Researcher: What surface does this nanobody cover on its target, the EIIB type-2 domain of the fructose-specific PTS EIIB'BC component from Vibrio cholerae? I number both chains sequentially.

Target: KKIVAITACPTGVAHTFMAAEALEAEATRQGHQIKVETRGSVGAKNQLTEQEIAAADLVIIAADIDVPLDRFNGKKLYKTSTGLTLKKTAQELSNAFA

Starting nanobody: QVQLQESGGGLVQPGGSLRLSCIASGRTSSIYAVGWFRQVPGKERTFVSGILWSEGNTYYVNSVKGRFTISRDRAKNTVYLQMNSLKPEDTAVYYCAADLVGTKDEYWGQGTQVTVSS

Co-folded model of the target and the binder:
């Protein structure tokens, strides 16, 4: 499966990047392809392209703040928090595919 | 309102070790995550490792897995980064950053220089 994800928190500092690493490690362990964009006060990093979003089978939004979702119209989308992503990564991935 | 102070940087030969410390003071009860970042001149700060304050879960970028270990001492409000098998590529200013519940403010230390050179 191809996954694209956003992690975001109010500051976009430690736990946003930690959540991105957690998703990348677990998705790769399960045999998926994944790209994670991080968003916060320092701006967006590792930004998803329109082509990557179009090719994705699943969008995961692990965010503690509102993030724009317009570019994901028509995609299967799972919303969660950075906290759940960090503590229960495998479970959140399982839930996102269900 | 948290203040962070890094220490433990220095000059070390390739293959050597250093332990960085990040001491937090102020309203530390709201800290829920602490991360280490590093910055090479002319480049952006990049994430190295992080730890959840209460739960203790740790996270590492691939380039440091197996070489770096993050830990914390909750009684001392201190986070450590044990850096083993250091490489010249690890040369950077290392910063700690804390995420607090209920604020959008960024909390960073001043940085500590790590230089790995023959």
């Amino acid at each position: 499966k191809k996954i694209v994800a956003i992690t975001a928190c109010p500051t976009g500092v430690a736990h946003t990047f930690m959540a991105a690493e957690a998703l990348e490690a677990e998705a790769t362990r399960q045999g998926h392809q994944i790209k994670v964009e991080t968003r916060g006060s320092v701006g967006a990093k590792n930004q998803l392209t329109e082509q990557e979003i179009a090719a994705a089978d699943l969008v995961i939004i692990a965010a503690d703040i509102d993030v724009p979702l317009d570019r994901f119209n028509g995609k299967k989308l799972y919303k969660t928090s950075t906290g759940l992503t960090l503590k229960k990564t495998a479970q959140e991935l399982s839930n996102a595919f269900a | 309102q948290v203040q962070l102070q890094e220490s433990g940087g220095g000059l070390v030969q390739p293959g050597g070790s250093l332990r960085l410390s990040c001491i937090a003071s102020g309203r530390t009860s709201s800290i829920y995550a602490v991360g280490w970042f590093r910055q090479v001149p002319g480049k952006e700060r990049t994430f190295v490792s992080g730890i959840l304050w209460s739960e203790g879960n740790t996270y590492y970028v691939n380039s440091v897995k197996g070489r770096f270990t993050i830990s914390r001492d909750r009684a001392k409000n201190t986070v450590y980064l044990q850096m083993n098998s250091l490489k010249p590529e690890d040369t950077a200013v290392y910063y700690c950053a804390a995420d607090l519940v209920g604020t959008k403010d960024e909390y960073w230390g001043q940085g500590t220089q790590v230089t790995v050179s023959s």

Modeller: It covers a largely hydrophobic helix face bearing target Val13, Ala14, His15, Phe17 and Met18, flanked by loops around Pro10 and Ser41 and by helical Leu86 and Lys87. Binder framework residues Phe37, Phe47 and Trp108 lie against that face, CDR2 reaches Leu86 and Lys87, and CDR3 meets the start of the helix. All structures and binding effects here are model predictions, not experimental findings.

Researcher: What happens to the binder with Leu52Asp in CDR2 and Val101Glu in CDR3?

Modeller: Predicted binding is greatly reduced, and the mutant cannot be placed reliably. Leu52 rests on target Met18 and Leu86, while Val101 has no lasting contact. Putting a charge against those hydrophobic side chains is the likelier problem.

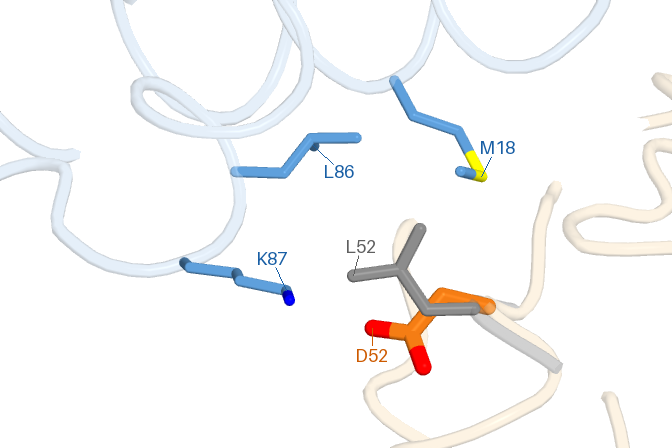
Leu52Asp near target Met18, Leu86 and Lys87, with the old side chain gray, the new one orange and target residues blue. In every panel, a dashed line is a polar contact in that particular model; only those that persist from model to model count as bonds in the text.

Researcher: What about Gly35Ser, Tyr59Phe and Glu106Ile?

Modeller: They give a large predicted loss and no dependable pose. Phenylalanine lacks the hydroxyl with which Tyr59 hydrogen-bonds to the backbone of target Leu86, and isoleucine cannot reproduce the bond from Glu106 to target Ser41. Serine also adds bulk beside target Ala14. Any of these could contribute.

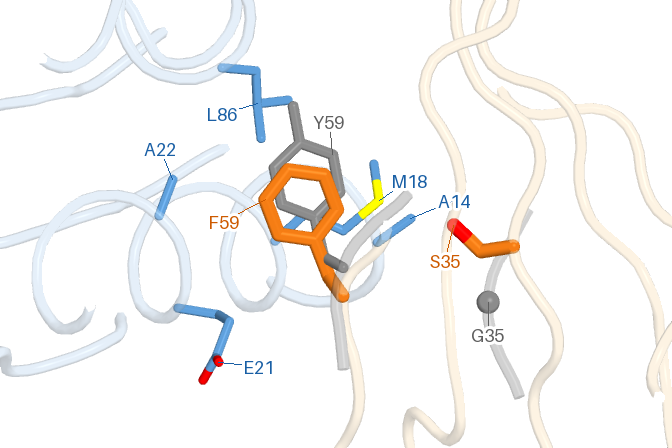
Tyr59Phe and Gly35Ser with target Ala14, Met18, Ala22 and Leu86.

Researcher: And Tyr59Arg with Leu100Ile?

Modeller: Predicted binding is improved, so this becomes the working design. In CDR2, Arg59 gives up the backbone bond but still lies against target Met18, Ala22 and Leu86, its long stem apparently substituting for the ring. Ile100 only grazes target Thr11, and the backbone of binder Lys104 gains a hydrogen bond to target Ser41. Neither mutation can take sole credit.

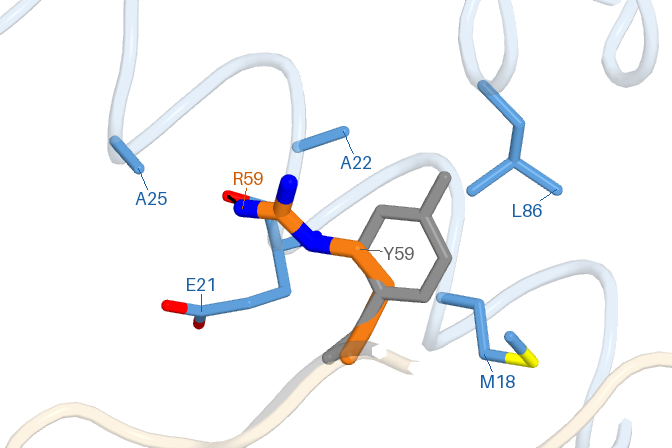
Tyr59Arg among target Met18, Glu21, Ala22 and Leu86.

Researcher: From there, how do Arg59Tyr, Lys104Leu and Glu106Tyr fare?

Modeller: The predicted effect is negative. Tyr59 recovers its bond to target Leu86. In CDR3, Leu104 meets target Pro10 but loses the backbone bond to Ser41, and Tyr106 trades target Val42 for Thr11 and Ser41 while staying on Val13. With so much packing retained, the contacts offer no clear explanation.

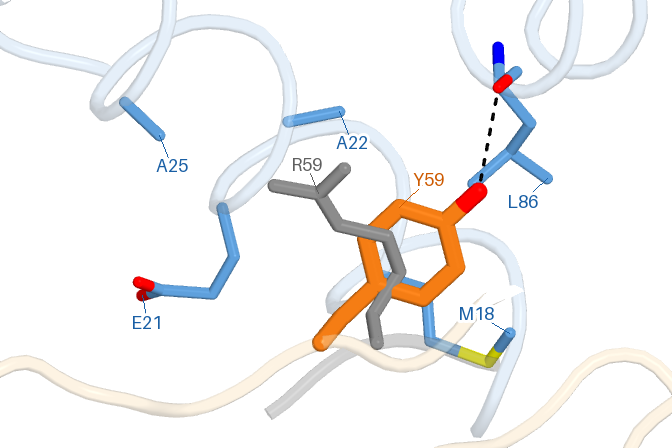
Arg59Tyr beside target Met18, Glu21, Ala22 and Leu86.

Researcher: What do Gly35Ile and Asp99Gly do?

Modeller: The pair is predicted to be strongly deleterious, leaving the pose uncertain. Asp99 in CDR3 hydrogen-bonds to target Thr11 and the backbone of Ala14 and His15. A carboxylate suits the exposed amides at the start of a helix, and glycine removes it. Isoleucine at 35 may also crowd target Ala14.

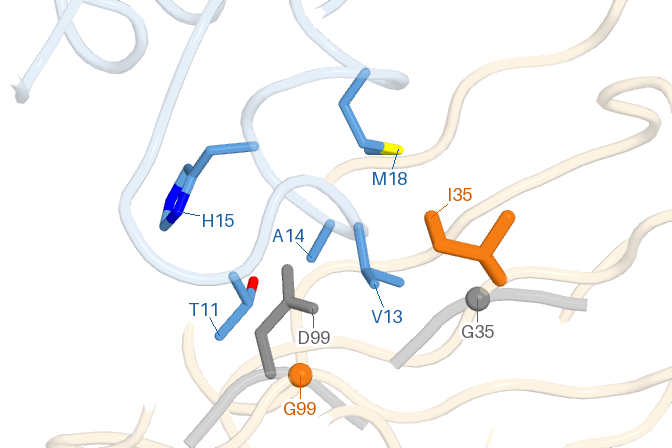
Asp99Gly and Gly35Ile near target Thr11, Val13, Ala14 and His15.

Researcher: How about Val101Glu with Glu106Gln?

Modeller: That is a predicted gain, and both join the working design. Gln106 stays against target Val13 and Val42 and adds a hydrogen bond to the Thr11 backbone, plausibly because its amide can donate one. Glu101, like valine, makes no lasting contact. Its tolerance here points to Asp52 as the trouble in the first mutant.

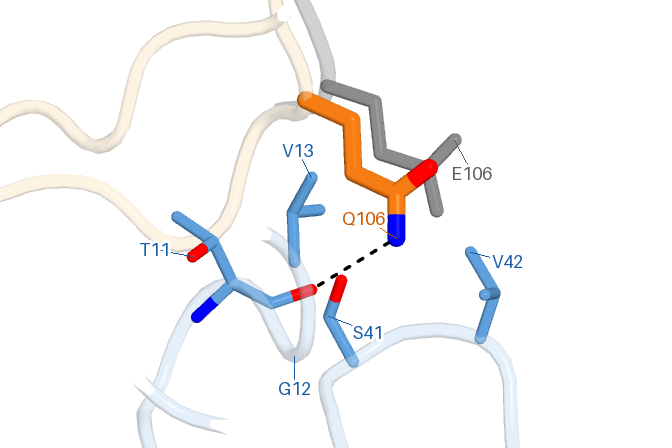
Glu106Gln with target Thr11, Val13, Ser41 and Val42.

Researcher: What comes of Gly50Asp and Ile51Leu in CDR2?

Modeller: Predicted binding is sharply reduced, with no trustworthy placement. Both original residues only brush target Met18. Aspartate may force bulk and charge into a tight hydrophobic spot, though an effect of Leu51 cannot be excluded.

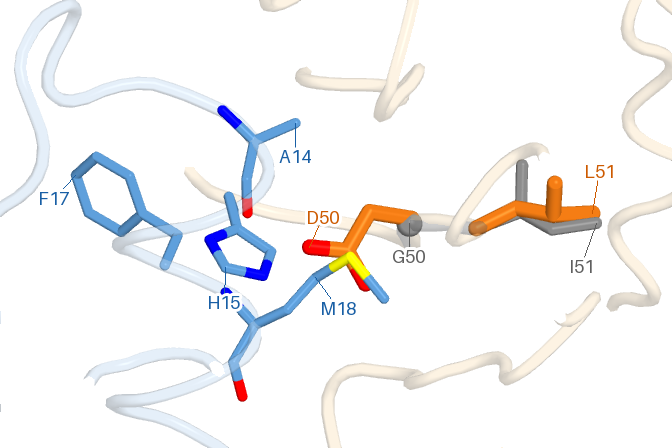
Gly50Asp and Ile51Leu, overlaid on the earlier design's pose, near target Ala14, His15, Phe17 and Met18.

Researcher: And Leu52Val with Thr103Ser?

Modeller: These are predicted to be deleterious. Val52 keeps target Leu86 but loses Met18, suggesting that valine is too short to span them. Position 103 in CDR3 hardly engages the target with either side chain.

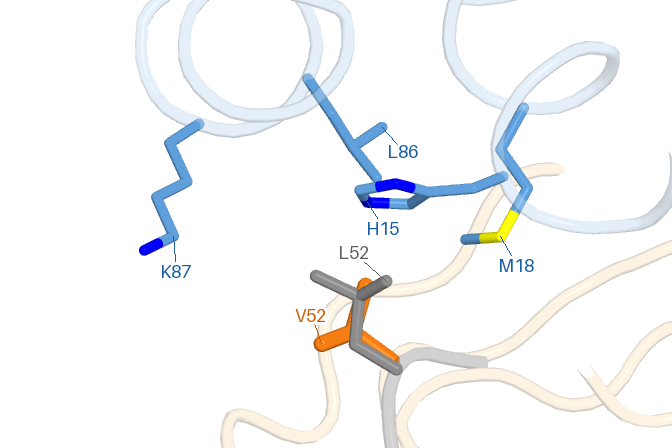
Leu52Val beside target His15, Met18, Leu86 and Lys87.

Researcher: What of Tyr32Pro, Thr58Gln and Thr103Arg?

Modeller: The combination is predicted to be beneficial, and all three enter the working design. Pro32 in CDR1 sits against target His15, as tyrosine does. Gln58 loses a faint touch on target Met18, and Arg103 still only skims Pro10 and Thr11. The new packing is elsewhere: binder Leu52 reaches target His15 and Lys87, and binder Asn57 also meets Lys87. The benefit may therefore be indirect, and cannot be assigned to one mutation.

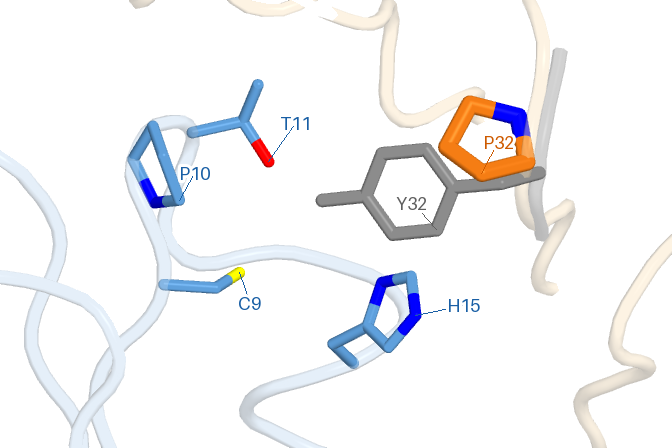
Tyr32Pro near target Cys9, Pro10, Thr11 and His15.

Researcher: What happens with Gly35Ser and Asp99Asn?

Modeller: The predicted effect is strongly negative. Ser35 gains a hydrogen bond to the backbone of target Val13, but Asn99 merely rests on Thr11, losing aspartate's bonds to Thr11, Ala14 and His15. Since asparagine is nearly the same size, the charge probably matters, although Ser35 could share the blame.

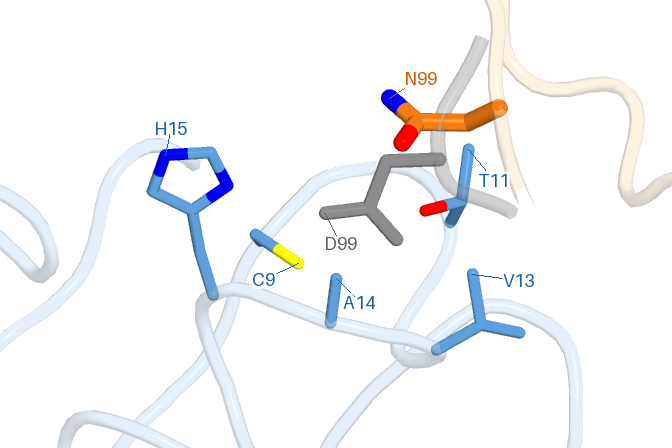
Asp99Asn with target Thr11, Val13, Ala14 and His15.

Researcher: How do Asn57Val, Arg103Leu and Gln106Met turn out?

Modeller: They bring a large predicted loss. Val57 only grazes target Lys87, which asparagine lies against, and Leu103 remains peripheral. Met106 loses both the bond to the target Thr11 backbone and the packing on Thr11 and Val13. Hydrophobic replacements seem poorly suited to these partly polar margins.

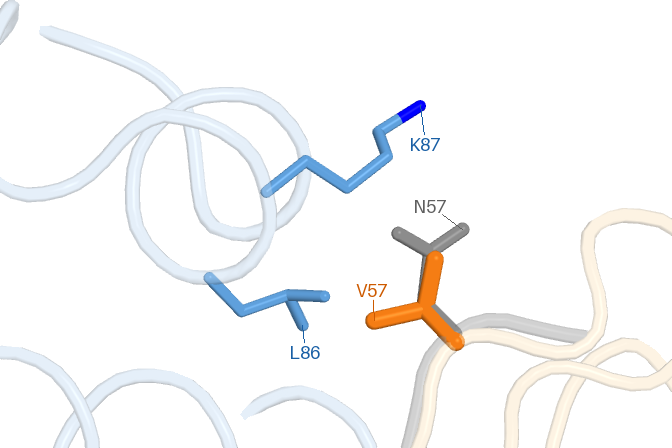
Asn57Val beside target Leu86 and Lys87.

Researcher: What about Leu52Val, Asn57Trp and Lys104Asp?

Modeller: Predicted binding is reduced. Val52 holds target Met18 but lets go of His15, Leu86 and Lys87, again suggesting insufficient reach. Trp57 covers target Leu86 and Lys87, and Asp104 adds Pro10 to its contact with Ser41, but binder Glu55 loses its salt bridge to target Lys87.

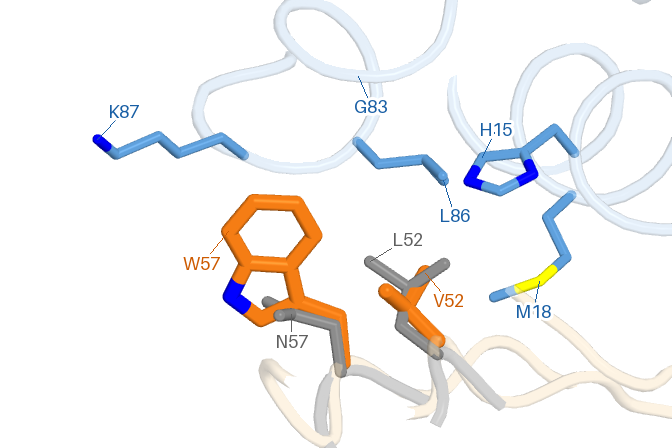
Leu52Val and Asn57Trp among target His15, Met18, Leu86 and Lys87.

Researcher: And Asn57Gln with Asp99Ile?

Modeller: The predicted effect is heavily negative, and the binder finds no reliable pose. Glutamine is a modest extension of the asparagine beside target Lys87. Isoleucine is the stronger suspect, since its side chain cannot accept hydrogen bonds from the target Ala14 and His15 backbone.

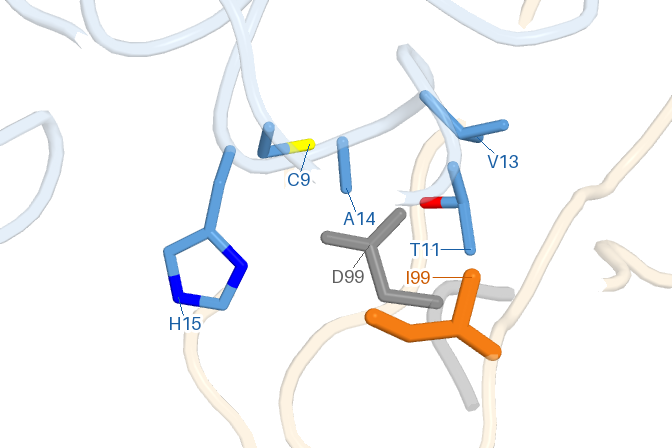
Asp99Ile near target Thr11, Val13, Ala14 and His15.

Researcher: What do Leu52Phe and Arg59Lys give?

Modeller: A large predicted loss, with the placement unresolved. Leu52 nestles among target His15, Met18, Leu86 and Lys87, where a rigid ring may not fit. In the working design, Arg59 lies on target Met18 and Ala22 and forms a salt bridge with Glu21. Lysine keeps the charge but may not match that geometry.

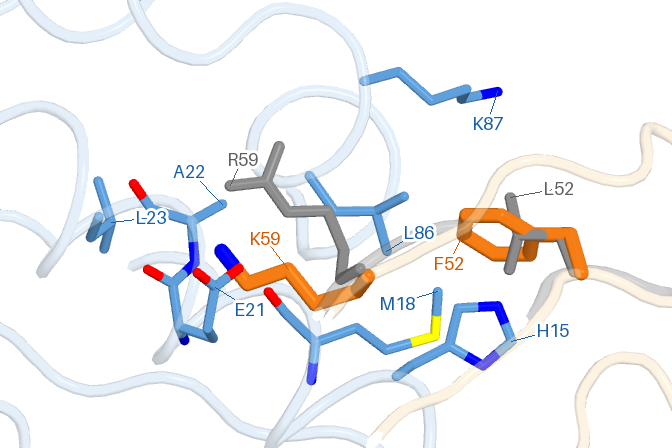
Leu52Phe and Arg59Lys, overlaid on the earlier design's pose, near target His15, Met18, Glu21, Leu86 and Lys87.

Researcher: How about Ile100Pro and Arg103Leu?

Modeller: Predicted binding is greatly reduced. Pro100 loses a light touch on target Thr11, while Leu103 skims Pro10 and Thr11 as arginine does. Farther along, binder Gln106 loses its bond to the target Thr11 backbone and its packing on Val13. Proline may reshape CDR3, though its effect is not isolated.

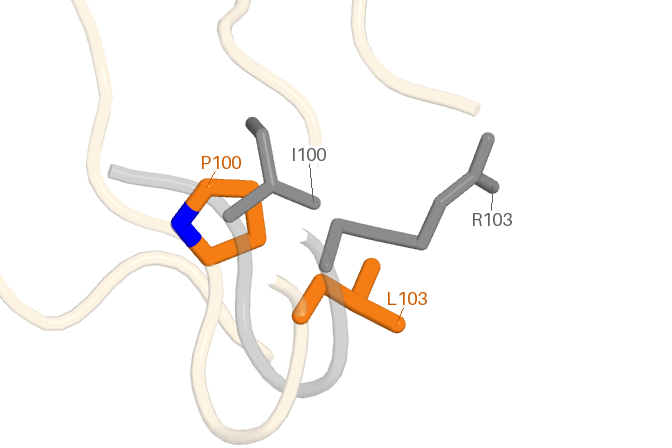
Arg103Leu and Ile100Pro, with no target residue close enough to be drawn.

Researcher: What happens with Val34Met, Gly35Phe and Leu52Trp?

Modeller: They are predicted to be severely deleterious, and no credible pose emerges. Val34 and Gly35 in CDR1 lie just within reach of target Ala14, and Leu52 already fills the space by Met18 and Leu86. Every replacement is larger, so crowding is a reasonable guess.

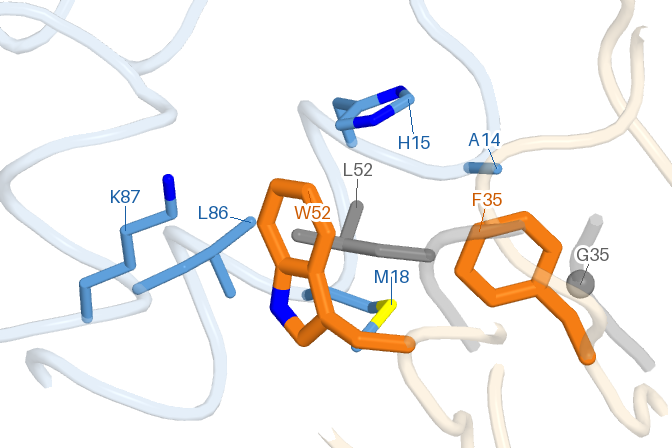
Leu52Trp and Gly35Phe with target Ala14, His15, Met18 and Leu86.

Researcher: And Arg59Tyr, Ala97Leu and Arg103His?

Modeller: The predicted effect is strongly negative. Tyr59 regains its bond to the target Leu86 backbone but forfeits the Glu21 salt bridge. Leu97 presses on target Val13 and Ala14, where alanine only brushes Val13, and His103 stays marginal. Binder Leu52 and Asn57 both lose target Lys87. The added packing evidently fails to compensate, but the cause is not isolated.

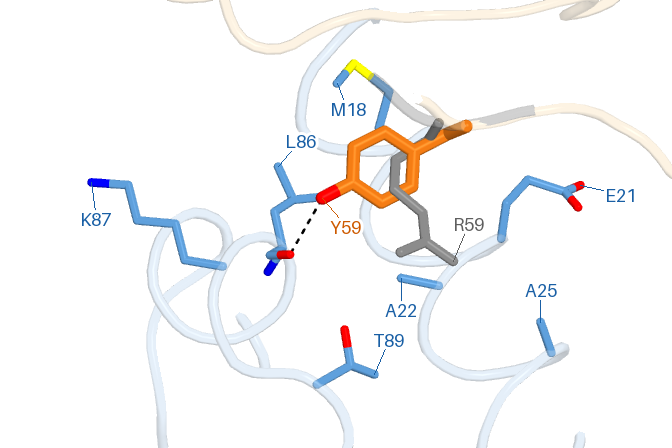
Arg59Tyr near target Met18, Glu21, Ala22 and Leu86.

Researcher: Which design comes out best overall?

Modeller: The working design carrying Tyr32Pro, Thr58Gln, Tyr59Arg, Leu100Ile, Val101Glu, Thr103Arg and Glu106Gln. Its predicted binding is greatly improved over the start, and its modelled interface is moderately confident.

Final sequence: QVQLQESGGGLVQPGGSLRLSCIASGRTSSIPAVGWFRQVPGKERTFVSGILWSEGNQRYVNSVKGRFTISRDRAKNTVYLQMNSLKPEDTAVYYCAADIEGRKDQYWGQGTQVTVSS

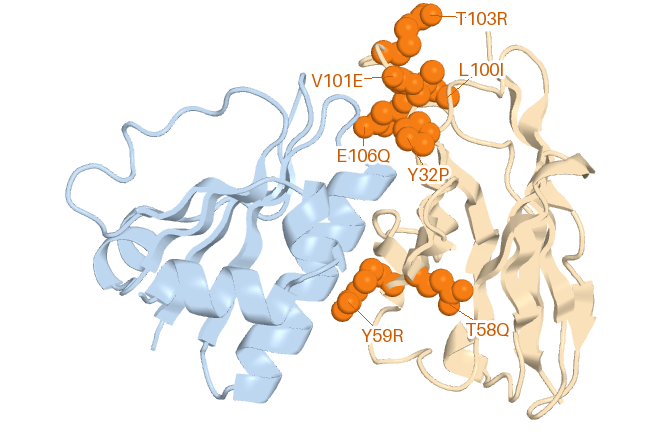
The whole final complex, with the target pale blue, the binder pale orange and side chains that differ from the start as orange spheres.

Researcher: So what does this target want from a binder?

Modeller: The predictions favor a hydrophobic center with well-placed polar groups around it. Binder aromatics Phe37, Phe47 and Trp108 cover the face formed by target Val13, Phe17 and Met18, and Pro32 meets His15. Position 52 suits leucine, a medium hydrophobic side chain spanning target Met18 and Leu86. Position 99 suits aspartate, bonding to the helix start at target Ala14 and His15, and 106 suits glutamine, bonding to the Thr11 backbone. At the rim, binder Arg59 and Lys65 pair with target Glu21, while binder Glu55 and Asn57 engage target Lys87.

The predictions argue against replacing Asp99, making position 52 shorter, charged or aromatic, adding side chains at Gly35 or Gly50, and putting proline at 100 or hydrophobic residues at 106. Every mutant combines several mutations, so these preferences for individual positions remain inferences.